# Side-chain changes in a nanobody against quinol monooxygenase YgiN

The target was quinol monooxygenase YgiN from Propionivibrio: MIYVLARARVRPGCMPLALDCYRQLVPQVLAAEPGCLAYEPTADLDQGLANQEHAPDEILVVEQWRSLDDFHRHLQMPHCLAFRQQIKPYLSAGITVRILQGRLLPCHFPEESHASG

The starting binder was a nanobody, numbered sequentially along its chain: QVQLQESGGGLVQAGGSLRLSCAASGSISKFSELDWDRQAPGKQRELVATILSPDIILYADSVKGRFTISRDNAKNTVYLQMNSLKPEDTAVYYCNAMYVRSFRDVTEYWGQGTQVTVSS

Modelled complex:
């Protein structure tokens, strides 16, 4: 299981257009890619915290994939190429990614783990 | 700072071929993405071909099977081989590259463009 953060920096005035590109992409990813466990475009929510980082012109997609191979296949899907063509005029820079792995192993609790000893 | 310069454009008859070159002033081996885009008069710029990684190369449907993007790291050059050209391929073609230092530190480079004109 892996996580991906995909950062899209949006040109001034283009946020509604960039979000429309994601609105079209997300259903196609979720419908066609069984290895996708989560695929959610997000934007800044300013709460005024002293340690809060601000990136008001960014869309950050929070993704979860069953495997790295599933993510690599994702990058080659026709709907992803179509998305890249559609969104590129609205971005001020190319999309960057972080590919992340959990460092605390998954905790699995058997359904009948409550046997008192 | 890296500079990109396209060459190889020109006038060609339909069915003909051209090879575009994009020469970089520095090493291209570190670029995370290498693209060719085009813009026809009165149209939005569109992505034509991209190298996302050594193993992932993508093409717009309109050029798939006719165009081939490639790179020569020793010559710091990106190529676009364009075969079976059609009048609708007429556009200014731009080379574009992305250098990623970190998730939040990315630089994008663009060439000045080279005109391709395909006559019927």
């Amino acid at each position: 299981m892996i996580y991906v953060l995909a950062r899209a920096r949006v040109r001034p005035g283009c946020m509604p257009l960039a979000l429309d590109c994601y609105r079209q992409l997300v259903p196609q990813v979720l419908a066609a890619e069984p290895g996708c466990l989560a695929y959610e475009p997000t934007a800044d929510l300013d709460q005024g915290l002293a340690n809060q980082e601000h990136a008001p012109d960014e869309i950050l997609v929070v993704e979860q994939w069953r495997s790295l191979d599933d993510f690599h296949r994702h990058l080659q899907m026709p709907h992803c190429l179509a998305f890249r063509q559609q969104i590129k005029p609205y971005l001020s820079a190319g999309i960057t990614v972080r590919i992340l792995q959990g460092r605390l192993l998954p905790c699995h609790f058997p359904e009948e783990s409550h046997a008192s000893g | 700072q890296v500079q990109l310069q396209e060459s190889g454009g020109g006038l060609v008859q339909a069915g003909g071929s051209l090879r575009l070159s994009c020469a970089a002033s520095g090493s291209i081996s570190k670029f995370s993405e290498l693209d060719w885009d085009r813009q026809a008069p009165g149209k939005q710029r569109e992505l034509v071909a991209t190298i996302l990684s050594p193993d992932i190369i993508l093409y717009a449907d309109s050029v798939k099977g006719r165009f081939t993007i490639s790179r020569d790291n020793a010559k710091n050059t990106v190529y676009l081989q364009m075969n079976s050209l059609k009048p609708e391929d007429t556009a200014v073609y731009y080379c574009n590259a992305m250098y990623v230092r970190s998730f939040r530190d990315v630089t994008e480079y663009w060439g000045q463009g080279t005109q391709v004109t395909v006559s019927s």

All structures and outcomes here were computed, and none was confirmed by experiment.

## 1. D35→T + L52→R

In the starting design, the first reference, framework residue D35 formed a salt bridge with target K88, and L52 in CDR2 rested against target R84. The variant changing both underperformed badly in silico. It could not be placed reliably on the target. Losing a charge pair and putting an arginine beside R84 were both plausible causes.

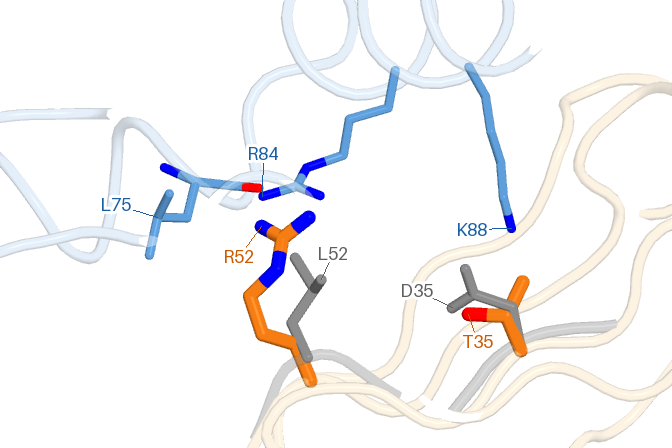
L52→R + D35→T overlaid on the reference pose, with old side chains in gray, new ones in orange, and target L75, R84 and K88 in blue. Here and below, any dashes link polar atoms that lie close in one sampled model; a bond that most other predictions lack is treated as absent in the text.

## 2. R104→N

Binder R104, in CDR3, formed salt bridges with target E53 and E58 and lay against E53 and the like-charged R7. The predicted effect of asparagine was negative. No dependable binding geometry emerged, but a short, neutral amide presumably gave up more attraction to the glutamates than it saved in repulsion from R7.

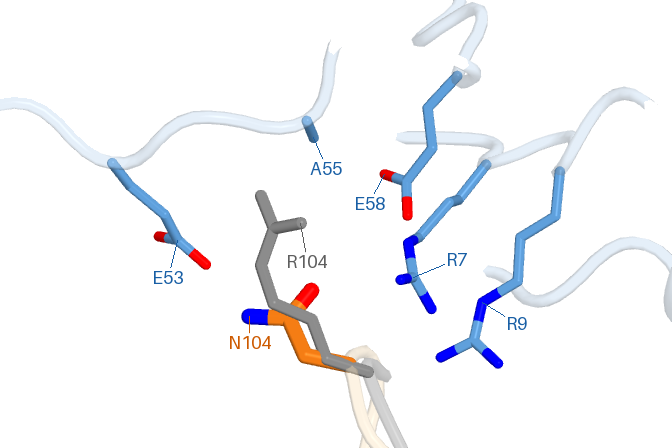
R104→N beside target R7, E53 and E58.

## 3. E33→Y + I56→Y

Tyrosine replaced both E33 in CDR1, which paired with target R84, and I56 in CDR2, which touched target L75 and Q76. The variant was predicted to bind much more weakly. Its position was uncertain, and the cost may have come from the missing acid, from bulky rings against a helical surface, or from both.

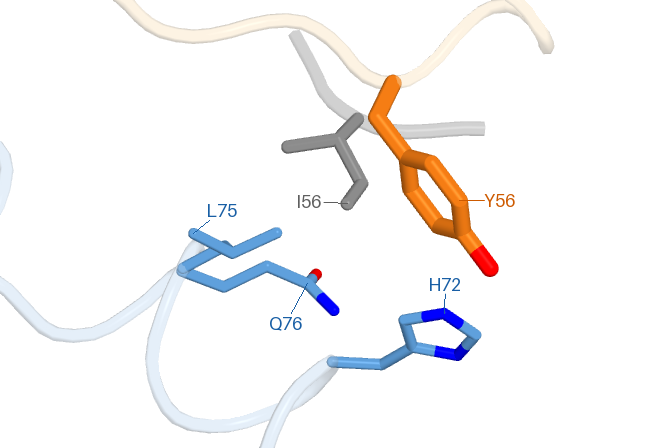
I56→Y overlaid on the reference pose, near target H72, L75 and Q76.

## 4. L52→Q

Binder L52, which leaned on target R84, was changed alone to glutamine. This variant underperformed the reference in silico. Its contacts could not be assigned with confidence. Leucine can cover the hydrocarbon stretch of an arginine, and a polar amide probably suited that role less well.

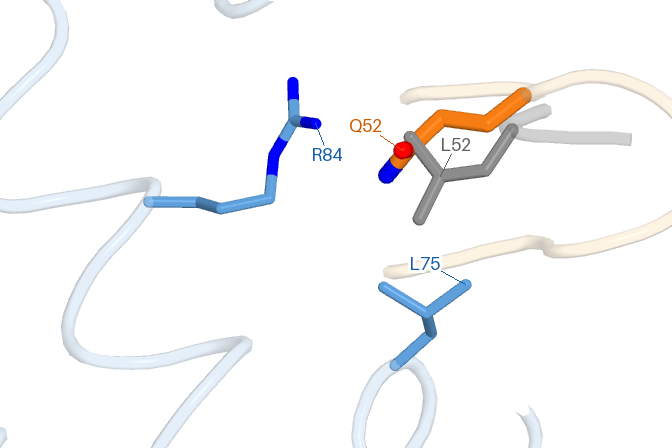
L52→Q next to target L75 and R84.

## 5. F103→L + R104→Q

In CDR3, F103 nestled among target L5, R7, L60, T96, V97 and R98, with backbone hydrogen bonds to R7 and T96, while R104 bridged to target E53 and E58. Changing both had a strongly negative predicted effect. No trustworthy complex resulted. The loop had lost an aromatic ring and a positive charge together, and either could have mattered.

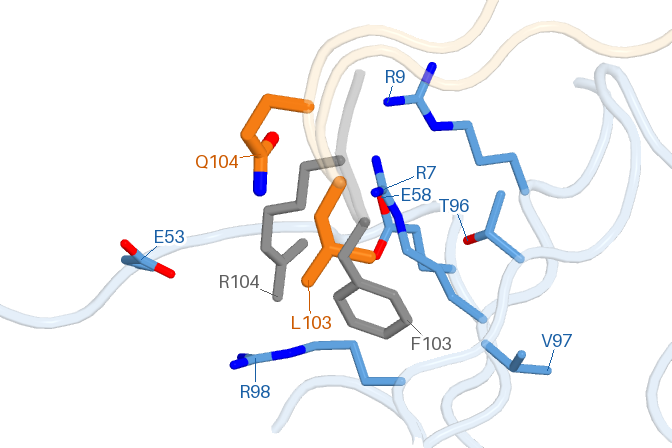
F103→L + R104→Q among target R7, E53, E58, T96 and R98.

## 6. F103→H

Histidine alone replaced binder F103, whose ring lay on the target strands around L5, L60 and V97. Predicted binding became far weaker, and the binder's placement was unreliable. Histidine is aromatic but smaller and more polar, which suggested that this patch favored a large, nonpolar ring.

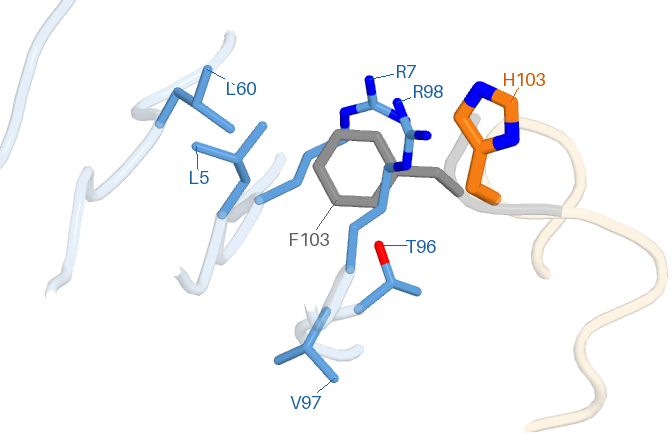
F103→H against target L5, R7, L60 and T96 to R98.

## 7. E33→L

Binder E33, the salt-bridge partner of target R84, became leucine. The variant underperformed by a wide margin in silico. Although it yielded no credible geometry, the result implied that a nonpolar side chain could not stand in for the carboxylate, a reading consistent with variant 3.

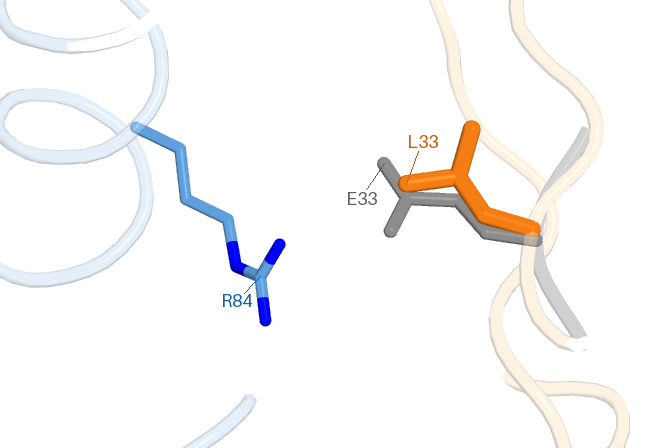
E33→L overlaid on the reference pose, facing target R84.

## 8. D35→N

Binder D35, paired with target K88, was exchanged for its amide counterpart. The predicted effect was negative, and the new contacts remained unresolved. Because asparagine keeps nearly the shape of aspartate, the lost negative charge was the likeliest cause.

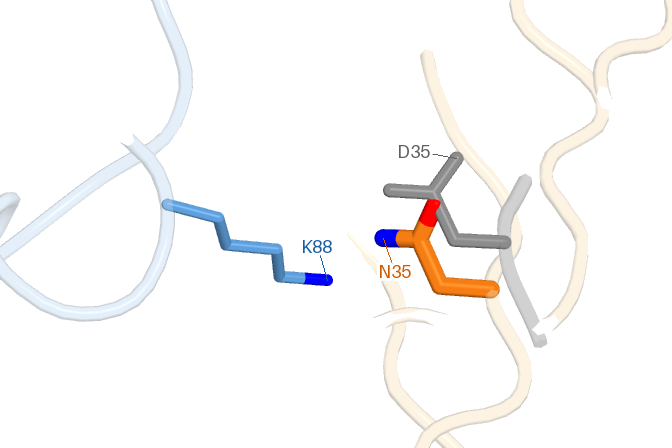
D35→N opposite target K88.

## 9. V100→K

Lysine replaced V100 in CDR3, which sat against target T96. The variant was predicted to bind more tightly and became the reference. K100 kept the T96 contact and added a hydrogen bond to the backbone of target I95, while binder V106 gained contact with target A93. Lysine probably helped by combining a hydrocarbon stem for packing with an amine able to reach the backbone.

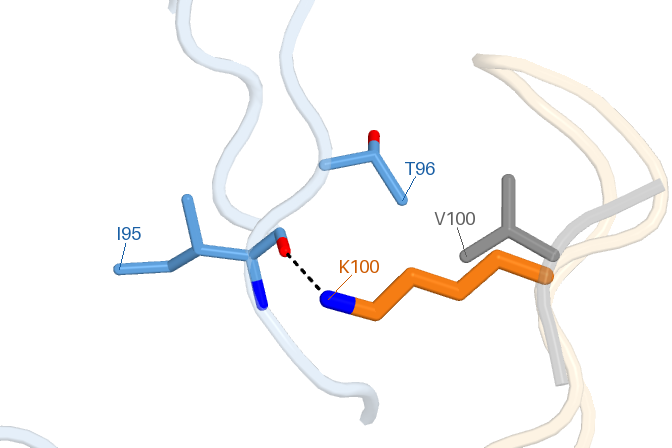
V100→K alongside target I95 and T96.

## 10. L52→M + F103→L

With K100 carried forward, methionine replaced binder L52 beside target R84, and leucine replaced binder F103 on the patch around target L5 and L60. In silico, the variant greatly underperformed. It had no well-defined placement. Both positions stayed nonpolar, so hydrophobicity alone was apparently insufficient at one or both.

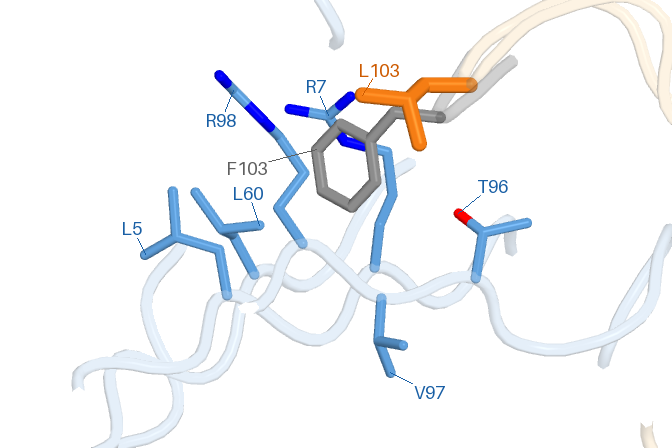
F103→L amid target L5, R7, L60 and T96 to R98.

## 11. K100→Y

Binder K100, which touched target T96 and hydrogen-bonded to the I95 backbone, became tyrosine. The variant was predicted to bind more weakly. Y100 lay against target G94 and T96 but made no bond to I95. A rigid ring seemed to fit this site less well than a flexible chain ending in an amine.

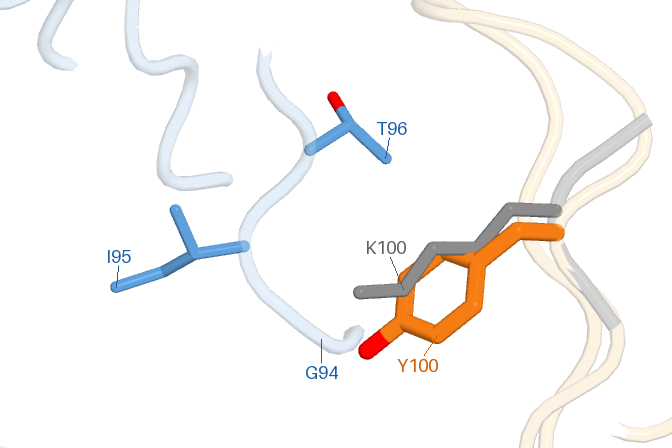
K100→Y near target G94, I95 and T96.

## 12. R104→E

This change reversed the charge of binder R104, which sat close to target R7 while pairing with E53 and E58. Its predicted effect was negative. E104 formed a salt bridge with R7, but the bridges to the glutamates disappeared. Together with variant 2, this suggested that the target's acids mattered more here than its arginine.

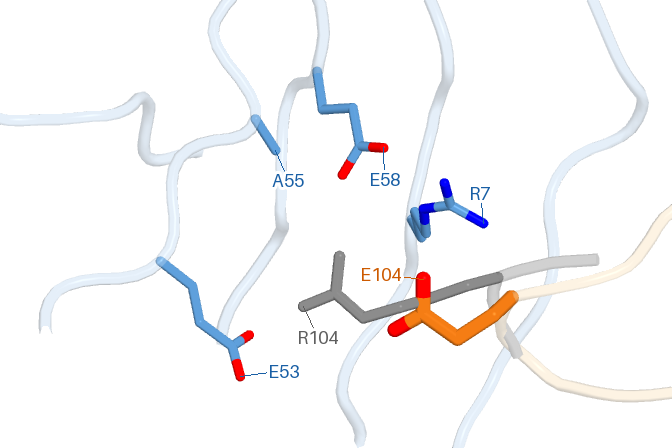
R104→E among target R7, E53 and E58.

## 13. L52→E + F103→Y

Binder L52, against target R84, became glutamate, and binder F103, on the target strands, gained a hydroxyl. Much weaker binding was predicted. The complex was too uncertain to show whether E52 paired with R84. Either change may have brought a polar group into a contact that favored nonpolar packing.

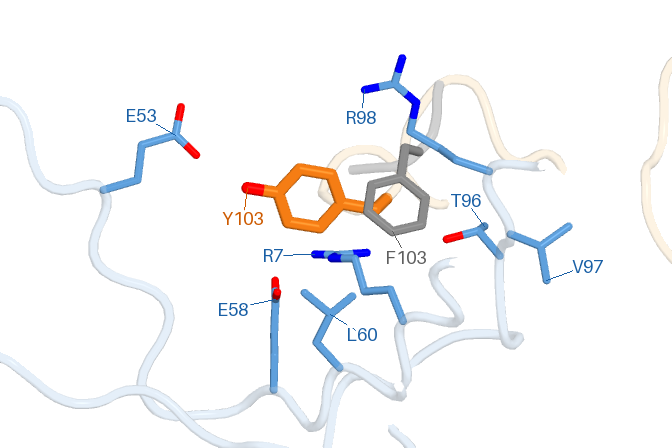
F103→Y overlaid on the reference pose, near target R7, E58, L60 and T96.

## 14. N96→A + E108→L

In CDR3, N96 hydrogen-bonded to target K88, while E108 touched target A93 and bonded to the G94 backbone. Making both nonpolar had a large negative predicted effect. No reliable arrangement was found. Neither new side chain can form hydrogen bonds, a possible explanation, though their separate contributions remained unknown.

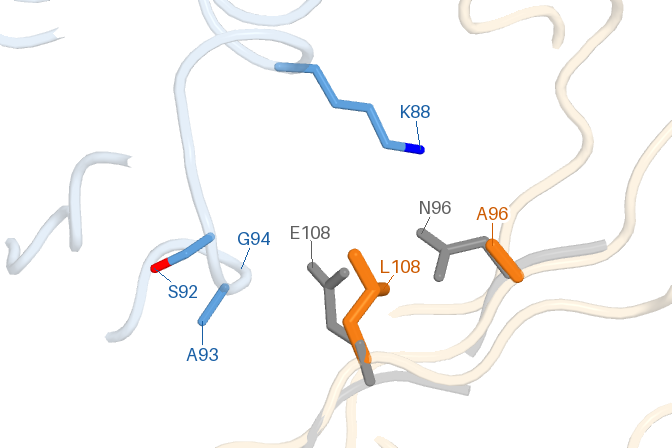
E108→L + N96→A overlaid on the reference pose, with target K88, S92, A93 and G94.

## 15. L52→D + R104→E

Acids replaced binder L52, which contacted target R84, and binder R104, which paired with target E53 and E58. The variant underperformed severely in silico, and its orientation was left in doubt. R104→E alone had cost less, so the short, charged aspartate probably added a penalty by removing the leucine's packing.

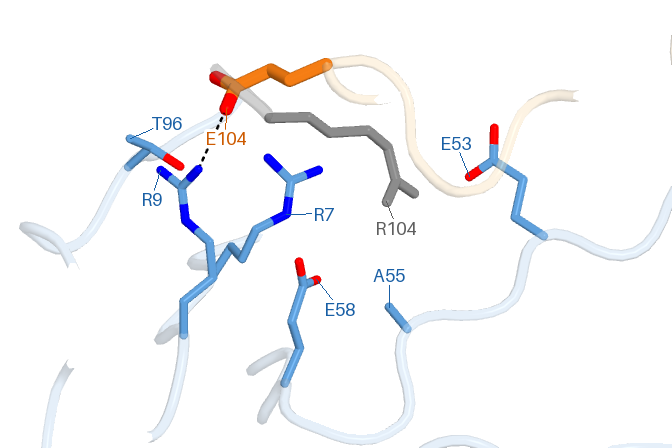
R104→E beside target R7, R9, E53 and E58.

## 16. M98→N + E108→S

Smaller polar residues replaced M98 in CDR3, which rested on target G94, and binder E108, which touched target A93 and bonded to the G94 backbone. The variant strongly outperformed the reference in silico and took its place.

N98 now hydrogen-bonded to the G94 backbone, and S108 kept the A93 contact. Elsewhere, binder K100 lost its bond to target I95, and binder F103 lost its backbone bond to target R7. Shorter side chains may have fitted the target loop more closely, but the contacts did not explain so large a gain, and neither change was tested alone.

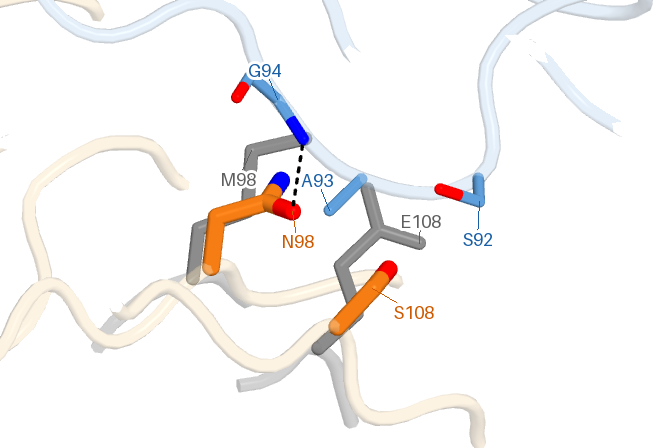
E108→S + M98→N along target S92, A93 and G94.

## 17. D35→S + I56→T

In the reference carrying N98, K100 and S108, serine replaced D35, the partner of target K88, and threonine replaced I56, which lay on target L75 and Q76. The predicted effect was negative, and the reference stood. S35 made a hydrogen bond to K88 in place of the salt bridge, and T56 only grazed Q76. A new contact between binder Q44 and target P89 apparently did not compensate for the lost charge, the reduced packing or both.

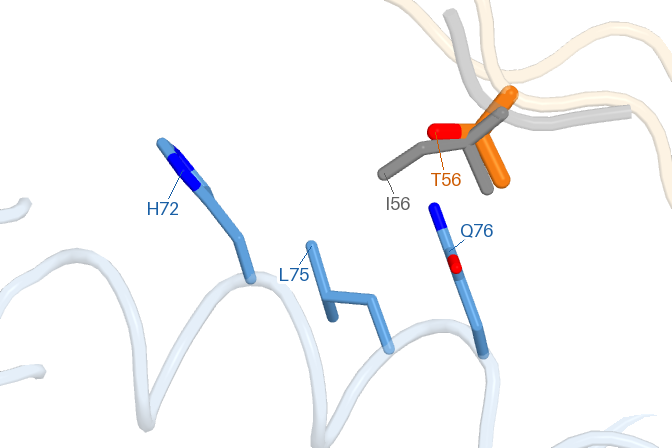
I56→T near target H72, L75 and Q76.

## The resulting design and what the predictions favored

Variant 16 was the best overall, carrying M98→N + V100→K + E108→S. It was predicted to bind much more tightly than the starting design, with moderate confidence in the modelled interface.

Its sequence was: QVQLQESGGGLVQAGGSLRLSCAASGSISKFSELDWDRQAPGKQRELVATILSPDIILYADSVKGRFTISRDNAKNTVYLQMNSLKPEDTAVYYCNANYKRSFRDVTSYWGQGTQVTVSS

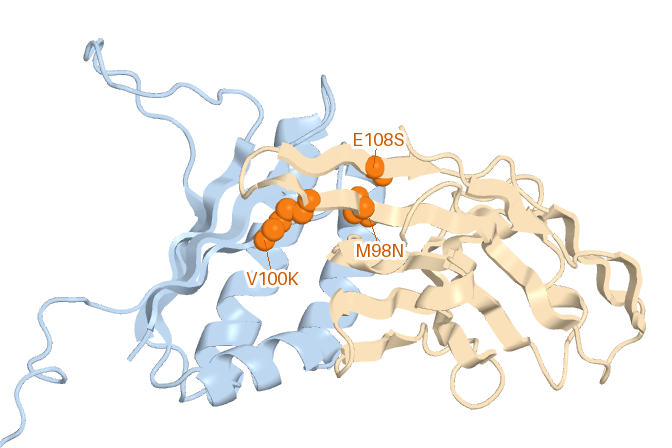
The whole final complex, with the target in pale blue, the binder in pale orange and the side chains that differ from the start as orange spheres.

Against the target's helices, the predictions favored acids at binder positions 33 and 35, facing R84 and K88, and nonpolar side chains at 52 and probably 56. Binder N96 hydrogen-bonded to K88, but was changed only in a pair. Binder D37, L47, L58 and W110 also contacted this surface and were never varied.

Against the target's strands and adjoining loops, they favored phenylalanine at binder position 103 and arginine at 104, the latter pairing with E53 and E58 despite the nearby R7. Lysine was preferred to valine or tyrosine at 100, and the small polar pair N98 and S108 suited the target loop at A93 and G94.

The changes to avoid, on these predictions, were neutralizing binder E33 or D35, removing or reversing the charge of R104, making L52 polar, and trading the F103 ring for a smaller, more polar one.